Student: Which surface of the target does this nanobody cover? The target is a polymerase nucleotidyl transferase domain-containing protein from Verrucomicrobiota.

Target sequence: MKVAPSELQIVLAILRETIPGEEVLAFGSRVFGNAKMTSDLDIVFKSPIDKTQQLKAAFDDSDLPFRVDVLYWEKIPESFHKNILKHCEVLQAKS

Starting nanobody: DVQLVESGGGLVQPGGSLRLSCAASESTFSDHPMAWYRQGPGEQRELVAVILTYGTALYADSVKGRFTISRDNAKNMVYLLMSNLRPEDTAVYYCNRLSDEPWGQGTQVTVSS

Predicted structure:
């Protein structure tokens, strides 16, 4: 995944604090493609509760030099899941 | 209160192109993923494309490579550029937040020779 180590630590801390114990995957250009340092980071999360706005607020308030696009897995039909899973990396495992 | 107005539909020959537009209220649009759905005759409404707040797009396999979703956050607009249209694309097209209600009236797309 094309994210600097210091930036990754910020991302993981936000996930741990905002959506602890729920699965979060990175996808998009930073996982498979020609991401720049300013490209968005695309994440998808799995949760029984839609925490999209809480995650967006936490990332928007952070010191990250890029924006984070957040997708709620349960709002996507199964037919879209394969396209996301084809090129993804785990940021936070379900616990 | 959701306010959505879809436009740009029409009658087109197979292989043709159309550009759909969706005007949304600021409260509907801001900070939300937006989507296009379609409902063909006698079918259930299905998700066609999703665009995340900052521009990442996802597509149904049936339209991938032919349709392009985009958004203009300054104007609260969502677009669907449809290329290489086929008769199976005939449907009423709706825009909305991802998996949200209520629905607008939609815009009819008819692909027929």
């Amino acid at each position: 995944m094309k994210v600097a180590p210091s930036e990754l630590q910020i991302v993981l801390a936000i996930l741990r604090e905002t959506i602890p114990g729920e699965e979060v995957l990175a996808f998009g250009s930073r996982v498979f493609g020609n991401a720049k340092m300013t490209s968005d980071l695309d994440i998808v999360f799995k949760s029984p509760i839609d925490k999209t706005q809480q995650l967006k607020a936490a990332f928007d308030d952070s010191d990250l030099p890029f924006r984070v696009d957040v997708l709620y897995w349960e709002k996507i039909p199964e037919s879209f899941h394969k396209n996301i899973l084809k090129h993804c990396e785990v940021l936070q495992a379900k616990s | 209160d959701v306010q959505l107005v879809e436009s740009g539909g029409g009658l087109v020959q197979p292989g043709g192109s159309l550009r759909l537009s969706c005007a949304a209220s600021e409260s509907t649009f801001s900070d939300h993923p937006m989507a296009w759905y379609r409902q063909g005759p006698g079918e259930q409404r299905e998700l066609v494309a999703v665009i995340l707040t900052y521009g990442t797009a996802l597509y149904a396999d049936s339209v991938k490579g032919r349709f392009t979703i985009s958004r203009d956050n300054a104007k609260n607009m969502v677009y669907l550029l449809m290329s290489n249209l086929r008769p199976e694309d005939t449907a009423v097209y709706y825009c909305n937040r991802l998996s949200d209600e209520p629905w607008g009236q939609g815009t009819q797309v008819t692909v027929s020779s």

Tutor: It covers the target's strand around Asp69 and Leu71, with helical residues such as Lys56, Asp60, Lys75 and Phe80 nearby. Numbering runs sequentially along each chain, without an antibody scheme. All structures and binding effects here are computed, and none is measured.

Student: Each variant is compared with its parent, the best design so far. What does G55L do? In CDR2, Gly55 hydrogen-bonds through its backbone to target Asp69.

Tutor: Predicted binding is much weaker, and no reliable pose emerges. Leucine may crowd the loop or resist a backbone shape that glycine adopts easily.

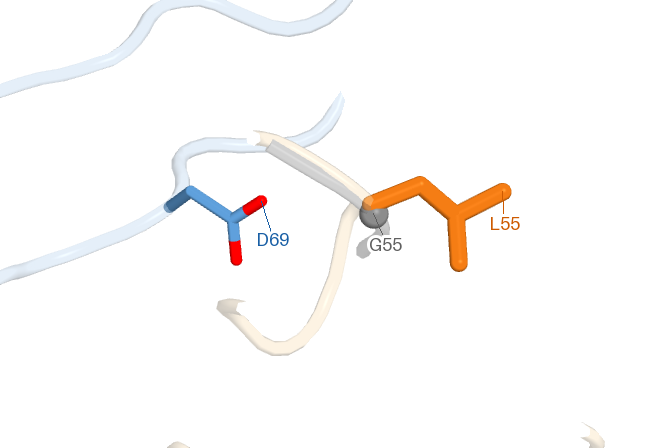
G55L overlaid on the parent's pose near Asp69, with the old residue gray, the new one orange and target residues blue. Dashes in these pictures mark polar contacts in a single prediction; the text goes by what most predictions agree on, which may be fewer bonds.

Student: And Y54R? Tyr54 hydrogen-bonds to target Asp60, lies against Arg67, Val68 and Asp69, and bonds to Asp69 through its backbone.

Tutor: The variant is predicted to bind far more weakly, with no dependable placement. Arginine might seem suited to the aspartates, but it probably cannot replace the ring's fit.

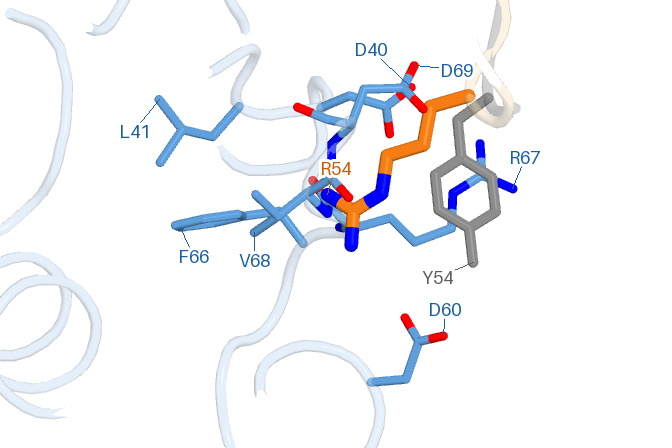
Y54R on the parent's pose, with target Asp60, Arg67, Val68 and Asp69.

Student: What about T56V? Thr56 touches target Asp42 and hydrogen-bonds to it.

Tutor: Predicted binding drops sharply, and the pose is uncertain. Valine is about threonine's size but has no hydroxyl, so that hydrogen bond likely matters.

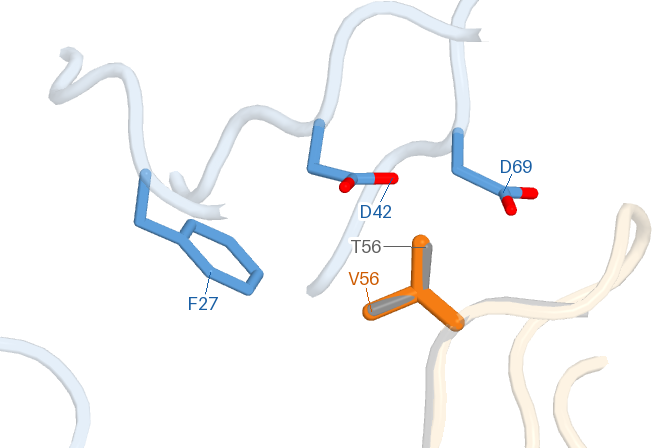
T56V on the parent's pose, with target Phe27, Asp42 and Asp69.

Student: In CDR3, Ser99 rests on target Lys75 and hydrogen-bonds to its backbone. How does S99E fare?

Tutor: Predicted binding is stronger, and this becomes the parent. Glu99 still touches Lys75, without the hydrogen bond. A negative charge near lysine may help, though no salt bridge appears.

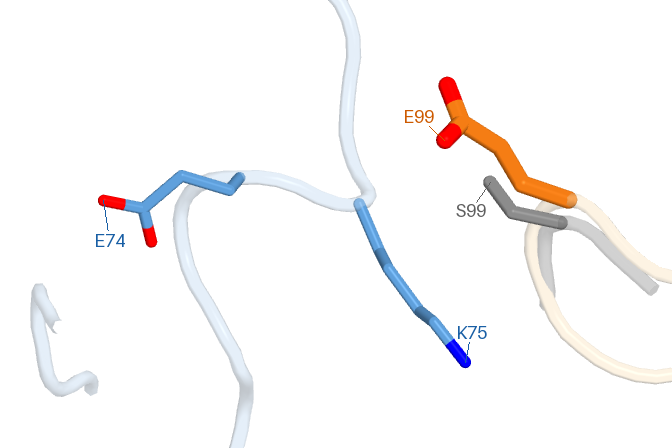
S99E beside target Glu74 and Lys75.

Student: Then P33D/L52G? Pro33 in CDR1 grazes target Val70, and Leu52 in CDR2 leans on target Asp69 and Leu71.

Tutor: The pair strengthens predicted binding, and both swaps are carried forward. Asp33 forms a salt bridge with target Lys56, while binder Asp31 loses its own. It also rests on Leu71, though close to the like-charged Asp69. Gly52 makes little contact, but binder Thr53 now bonds to Lys56, and binder Thr56 and Leu58 reach target Phe27 and Leu71 respectively. Removing bulk may let the loop settle closer, but neither swap can be credited alone.

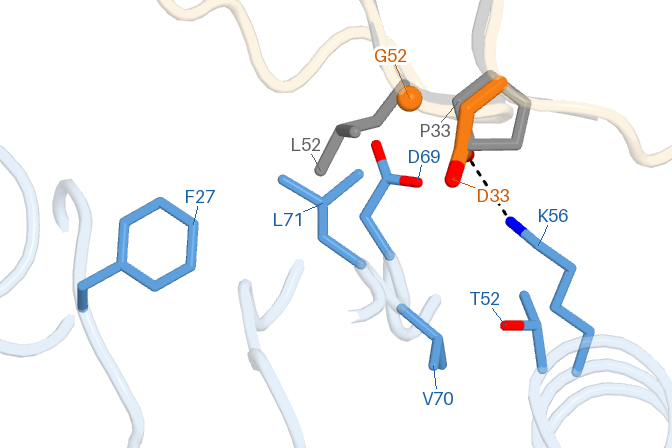
P33D/L52G with target Lys56, Asp69, Val70 and Leu71.

Student: Thr53 now hydrogen-bonds to target Lys56 and, by its backbone, to Asp69. What happens with T53A?

Tutor: Binding is predicted to weaken. Alanine keeps the backbone bond but has no hydroxyl for Lys56, the likely cost. Binder Asp31 also loses its backbone bond to target Gln53.

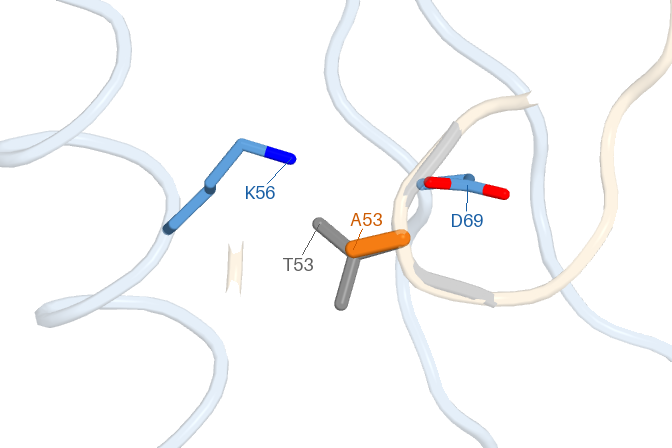
T53A with target Lys56 and Asp69.

Student: What of D33N? Asp33 pairs with target Lys56, touches Leu71 and sits near Asp69.

Tutor: This gives stronger predicted binding and a new parent. Asn33 hydrogen-bonds to Lys56 and the backbone of target Val70, still touching Leu71. Shedding the repulsion from Asp69 and gaining a hydrogen-bond donor seem to outweigh the lost salt bridge.

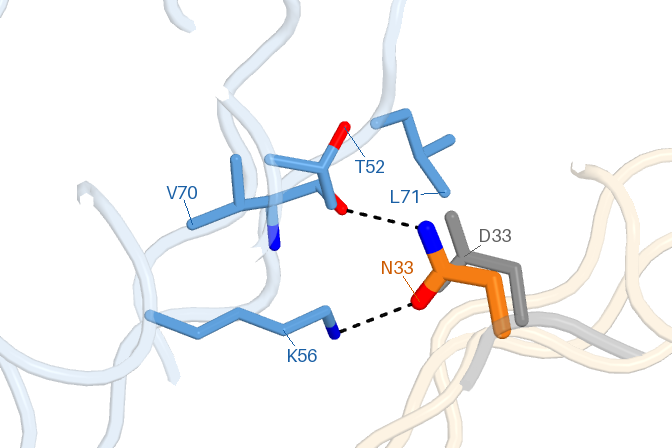
D33N with target Lys56, Val70 and Leu71.

Student: And E99L? In this parent, Glu99's backbone bonds to target Lys75.

Tutor: Predicted binding is much weaker. Leucine touches Lys75 without that bond, and a hydrocarbon side chain may suit this charged patch poorly.

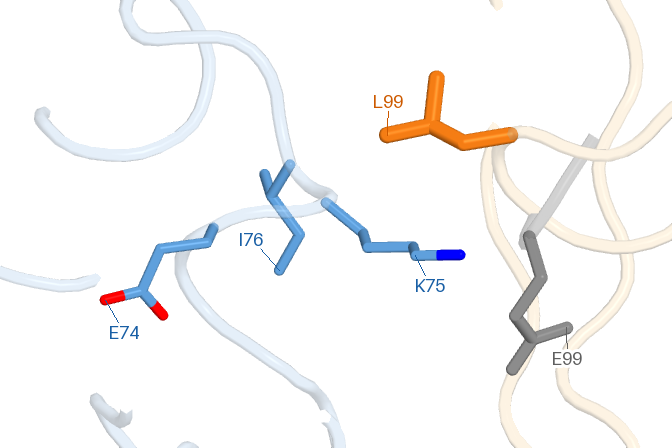
E99L with the parent laid onto the variant's pose, near target Glu74, Lys75 and Ile76.

Student: How about Y54D, replacing the ring that lies along target Arg67 to Asp69 and bonds to Asp60?

Tutor: There is a large fall in predicted binding. The nanobody adopts a different pose, where Asp54 only brushes target Asn34. Aspartate lacks the ring and would probably be repelled by the acidic residues at the original site.

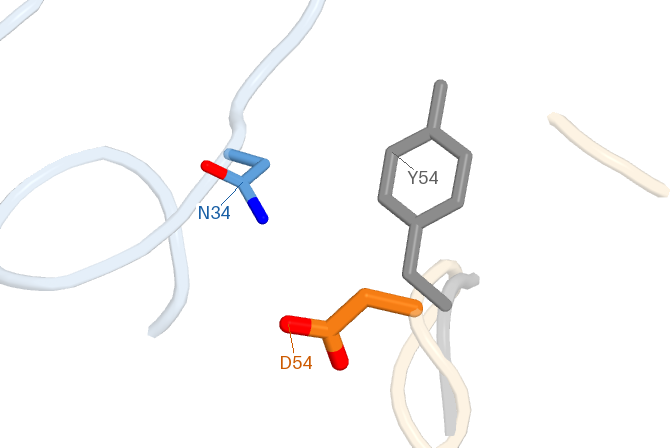
Y54D with the parent laid onto the variant's pose, near target Asn34.

Student: Leu98 lies against target Lys75. What does L98D do?

Tutor: It leaves predicted binding far weaker. Asp98 makes a backbone bond to Lys75 but no salt bridge. Binder Asn33 also slips off target Leu71, and binder Asp61 loses its bond to target Asn83. Leucine's nonpolar bulk may help seat the whole interface.

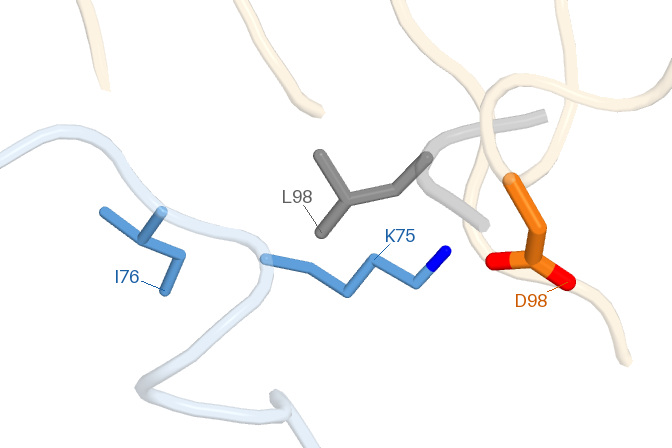
L98D with target Lys75 and Ile76.

Student: And E101G? Glu101, in CDR3, has no lasting contact with the target.

Tutor: Predicted binding comes out stronger, so the parent now carries Gly101. It makes no lasting contact either, but binder Glu99 now reaches target Tyr72. The loop may be freer to shift, though the contacts do not establish why.

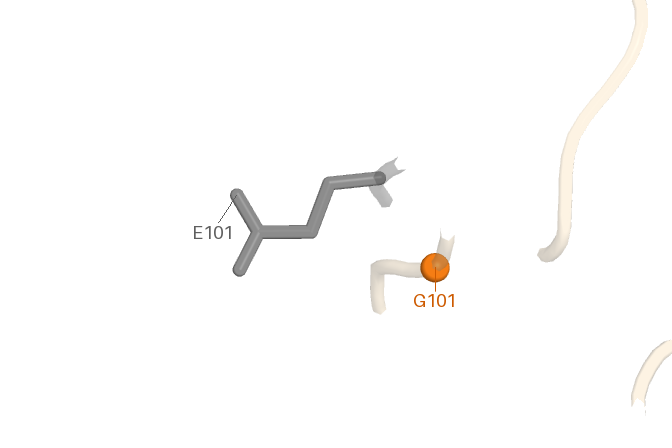
E101G, with no target residue close enough to draw.

Student: What about N33S? Asn33 bonds to target Lys56 and the Val70 backbone, and rests on Leu71.

Tutor: Much weaker binding is predicted. Ser33 only skims Val70 and Leu71, probably too short to make asparagine's bonds. Binder His32 and Glu99 lose touch with target Gln53 and Tyr72 respectively, although binder Tyr59 gains a backbone bond to target Asn83.

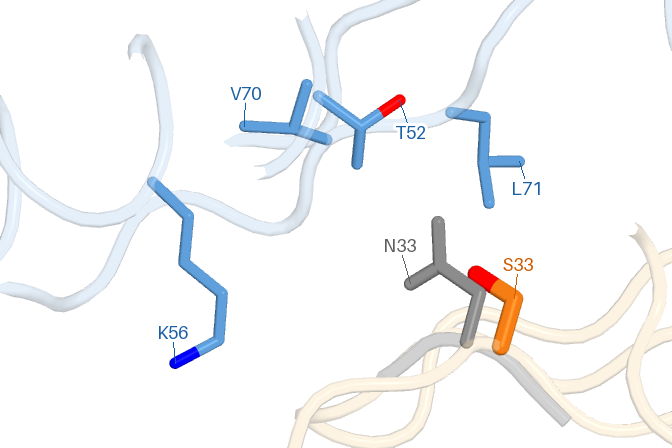
N33S with target Lys56, Val70 and Leu71.

Student: Val50, in CDR2, just brushes target Leu71. How does V50T do?

Tutor: Predicted binding is essentially unchanged, and the parent keeps valine. Thr50 has no persistent contact, and binder Asp61 loses a salt bridge with target Lys82. The position seems peripheral enough to accept either residue.

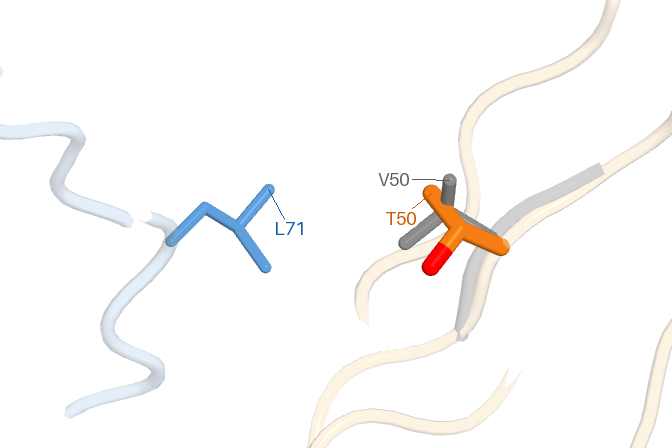
V50T beside target Leu71.

Student: And Y54I/E99H? Tyr54 still meets target Asp60 and Arg67 to Asp69, while Glu99 now lies against target Asp50, Thr52 and Tyr72.

Tutor: Together they weaken predicted binding greatly, leaving no trustworthy pose. Losing the ring could be responsible, but this variant cannot separate the swaps.

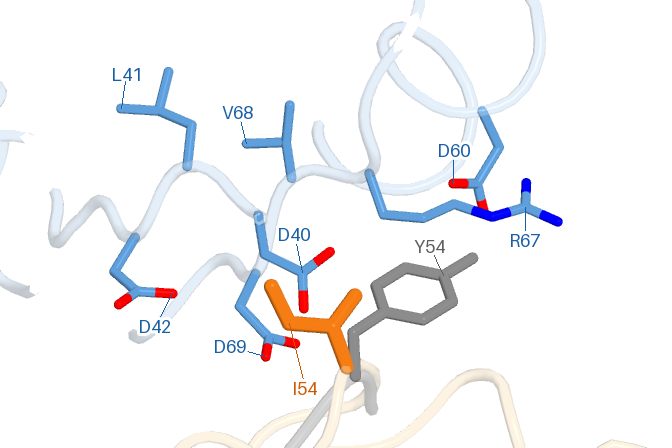
The Y54I swap of Y54I/E99H on the parent's pose, with target Asp60, Arg67, Val68 and Asp69.

Student: What does E99I do to that contact with target Asp50, Thr52 and Tyr72?

Tutor: Predicted binding is weaker. Ile99 keeps no steady hold on the target, and binder Asp100 loses its salt bridge with target Lys75. As with leucine, a nonpolar residue seems a poor substitute for glutamate here.

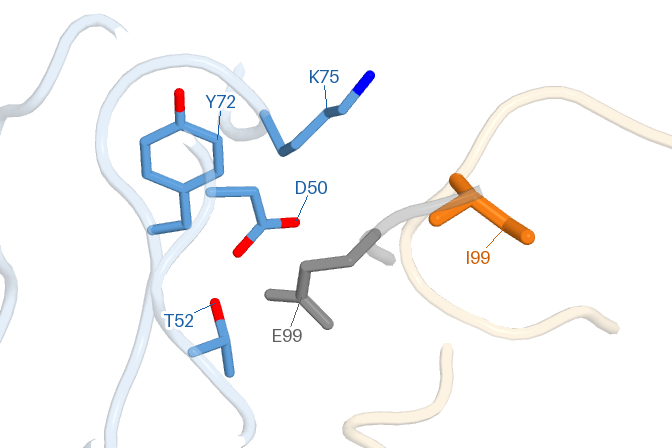
E99I with target Asp50, Thr52, Tyr72 and Lys75.

Student: And Y54I alone, at the tyrosine that meets target Asp60 and Arg67 to Asp69?

Tutor: By itself it makes predicted binding much weaker. Ile54 touches target Asp40, Arg67 and Asp69 and keeps the backbone bond, but misses Asp60 and Val68. Binder His32 and Asp100 lose contacts too. With arginine and aspartate also faring poorly, the site appears to favor a ring with a hydroxyl reaching Asp60.

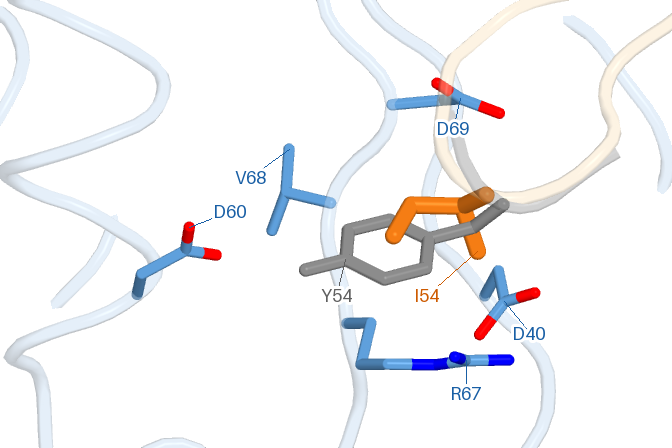
Y54I with target Asp40, Asp60, Arg67, Val68 and Asp69.

Student: What about G55I, at the glycine whose backbone bonds to target Asp69?

Tutor: It is predicted to bind more weakly. The backbone bond survives, so the contacts do not explain the loss. Isoleucine, like leucine earlier, may strain the loop.

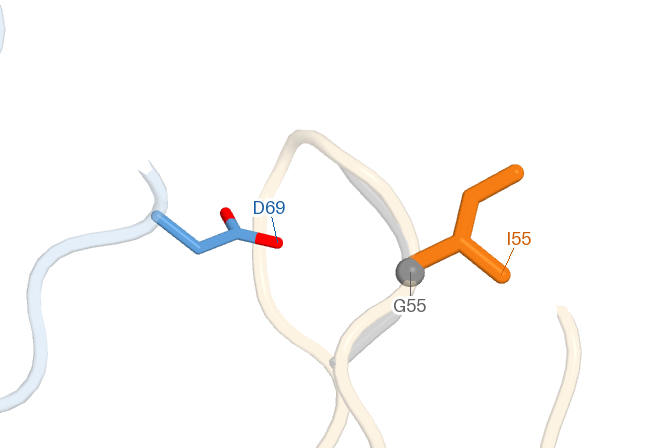
G55I beside target Asp69.

Student: Asp100 forms a salt bridge with target Lys75. What happens with D100L?

Tutor: Predicted binding weakens. Leu100 finds no stable contact, and binder Glu99 leaves target Tyr72. The salt bridge probably helps hold CDR3 in place.

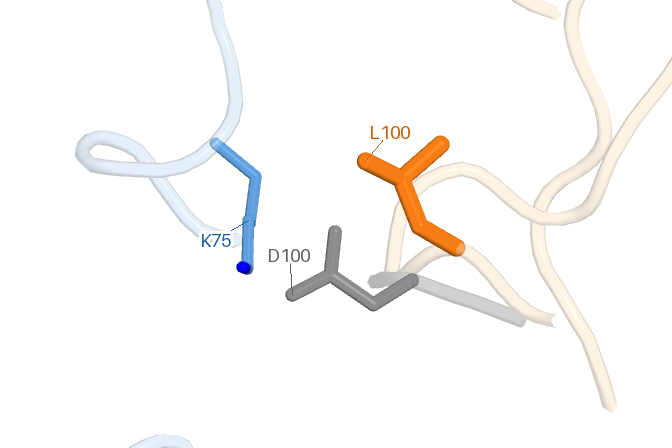
D100L beside target Lys75.

Student: Which design is best overall?

Tutor: The one carrying P33N/L52G/S99E/E101G. Its predicted binding is much stronger than the starting nanobody's, and its interface is modelled with confidence.

Final sequence: DVQLVESGGGLVQPGGSLRLSCAASESTFSDHNMAWYRQGPGEQRELVAVIGTYGTALYADSVKGRFTISRDNAKNMVYLLMSNLRPEDTAVYYCNRLEDGPWGQGTQVTVSS

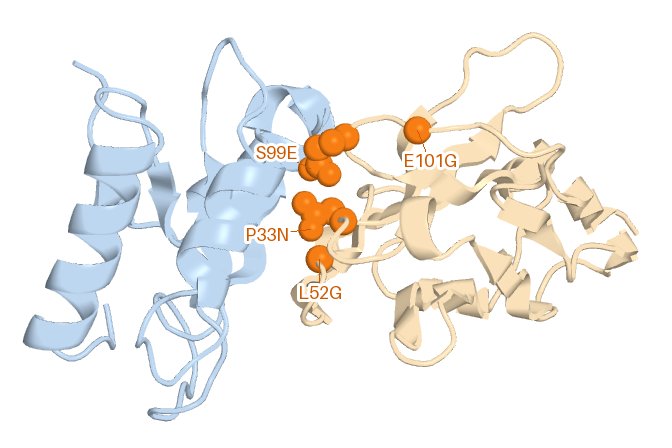
The final complex, with the target pale blue, the binder pale orange and side chains changed from the start as orange spheres.

Student: So what does this target want from a binder?

Tutor: The predictions favor a CDR2 whose backbone hydrogen-bonds to target Asp69, with hydroxyls on binder Thr53, Tyr54 and Thr56 for target Lys56, Asp60 and Asp42 respectively. Position 54 appears to need its ring, and 55 does best as glycine. At binder position 33, a neutral amide reaching target Lys56 and Val70 is preferred over aspartate or serine.

In CDR3 they favor nonpolar Leu98 and acidic Asp100 against target Lys75, with glutamate at 99 and glycine at 101. Binder Gly52 is supported only as part of a pair. Binder Leu47, Leu58 and Ala60 cover target Phe80, though no swap tests them. The changes to avoid are removing those CDR2 hydroxyls, adding bulk at 55, putting aspartate at 98 and replacing the acids at 99 and 100 with hydrophobic side chains.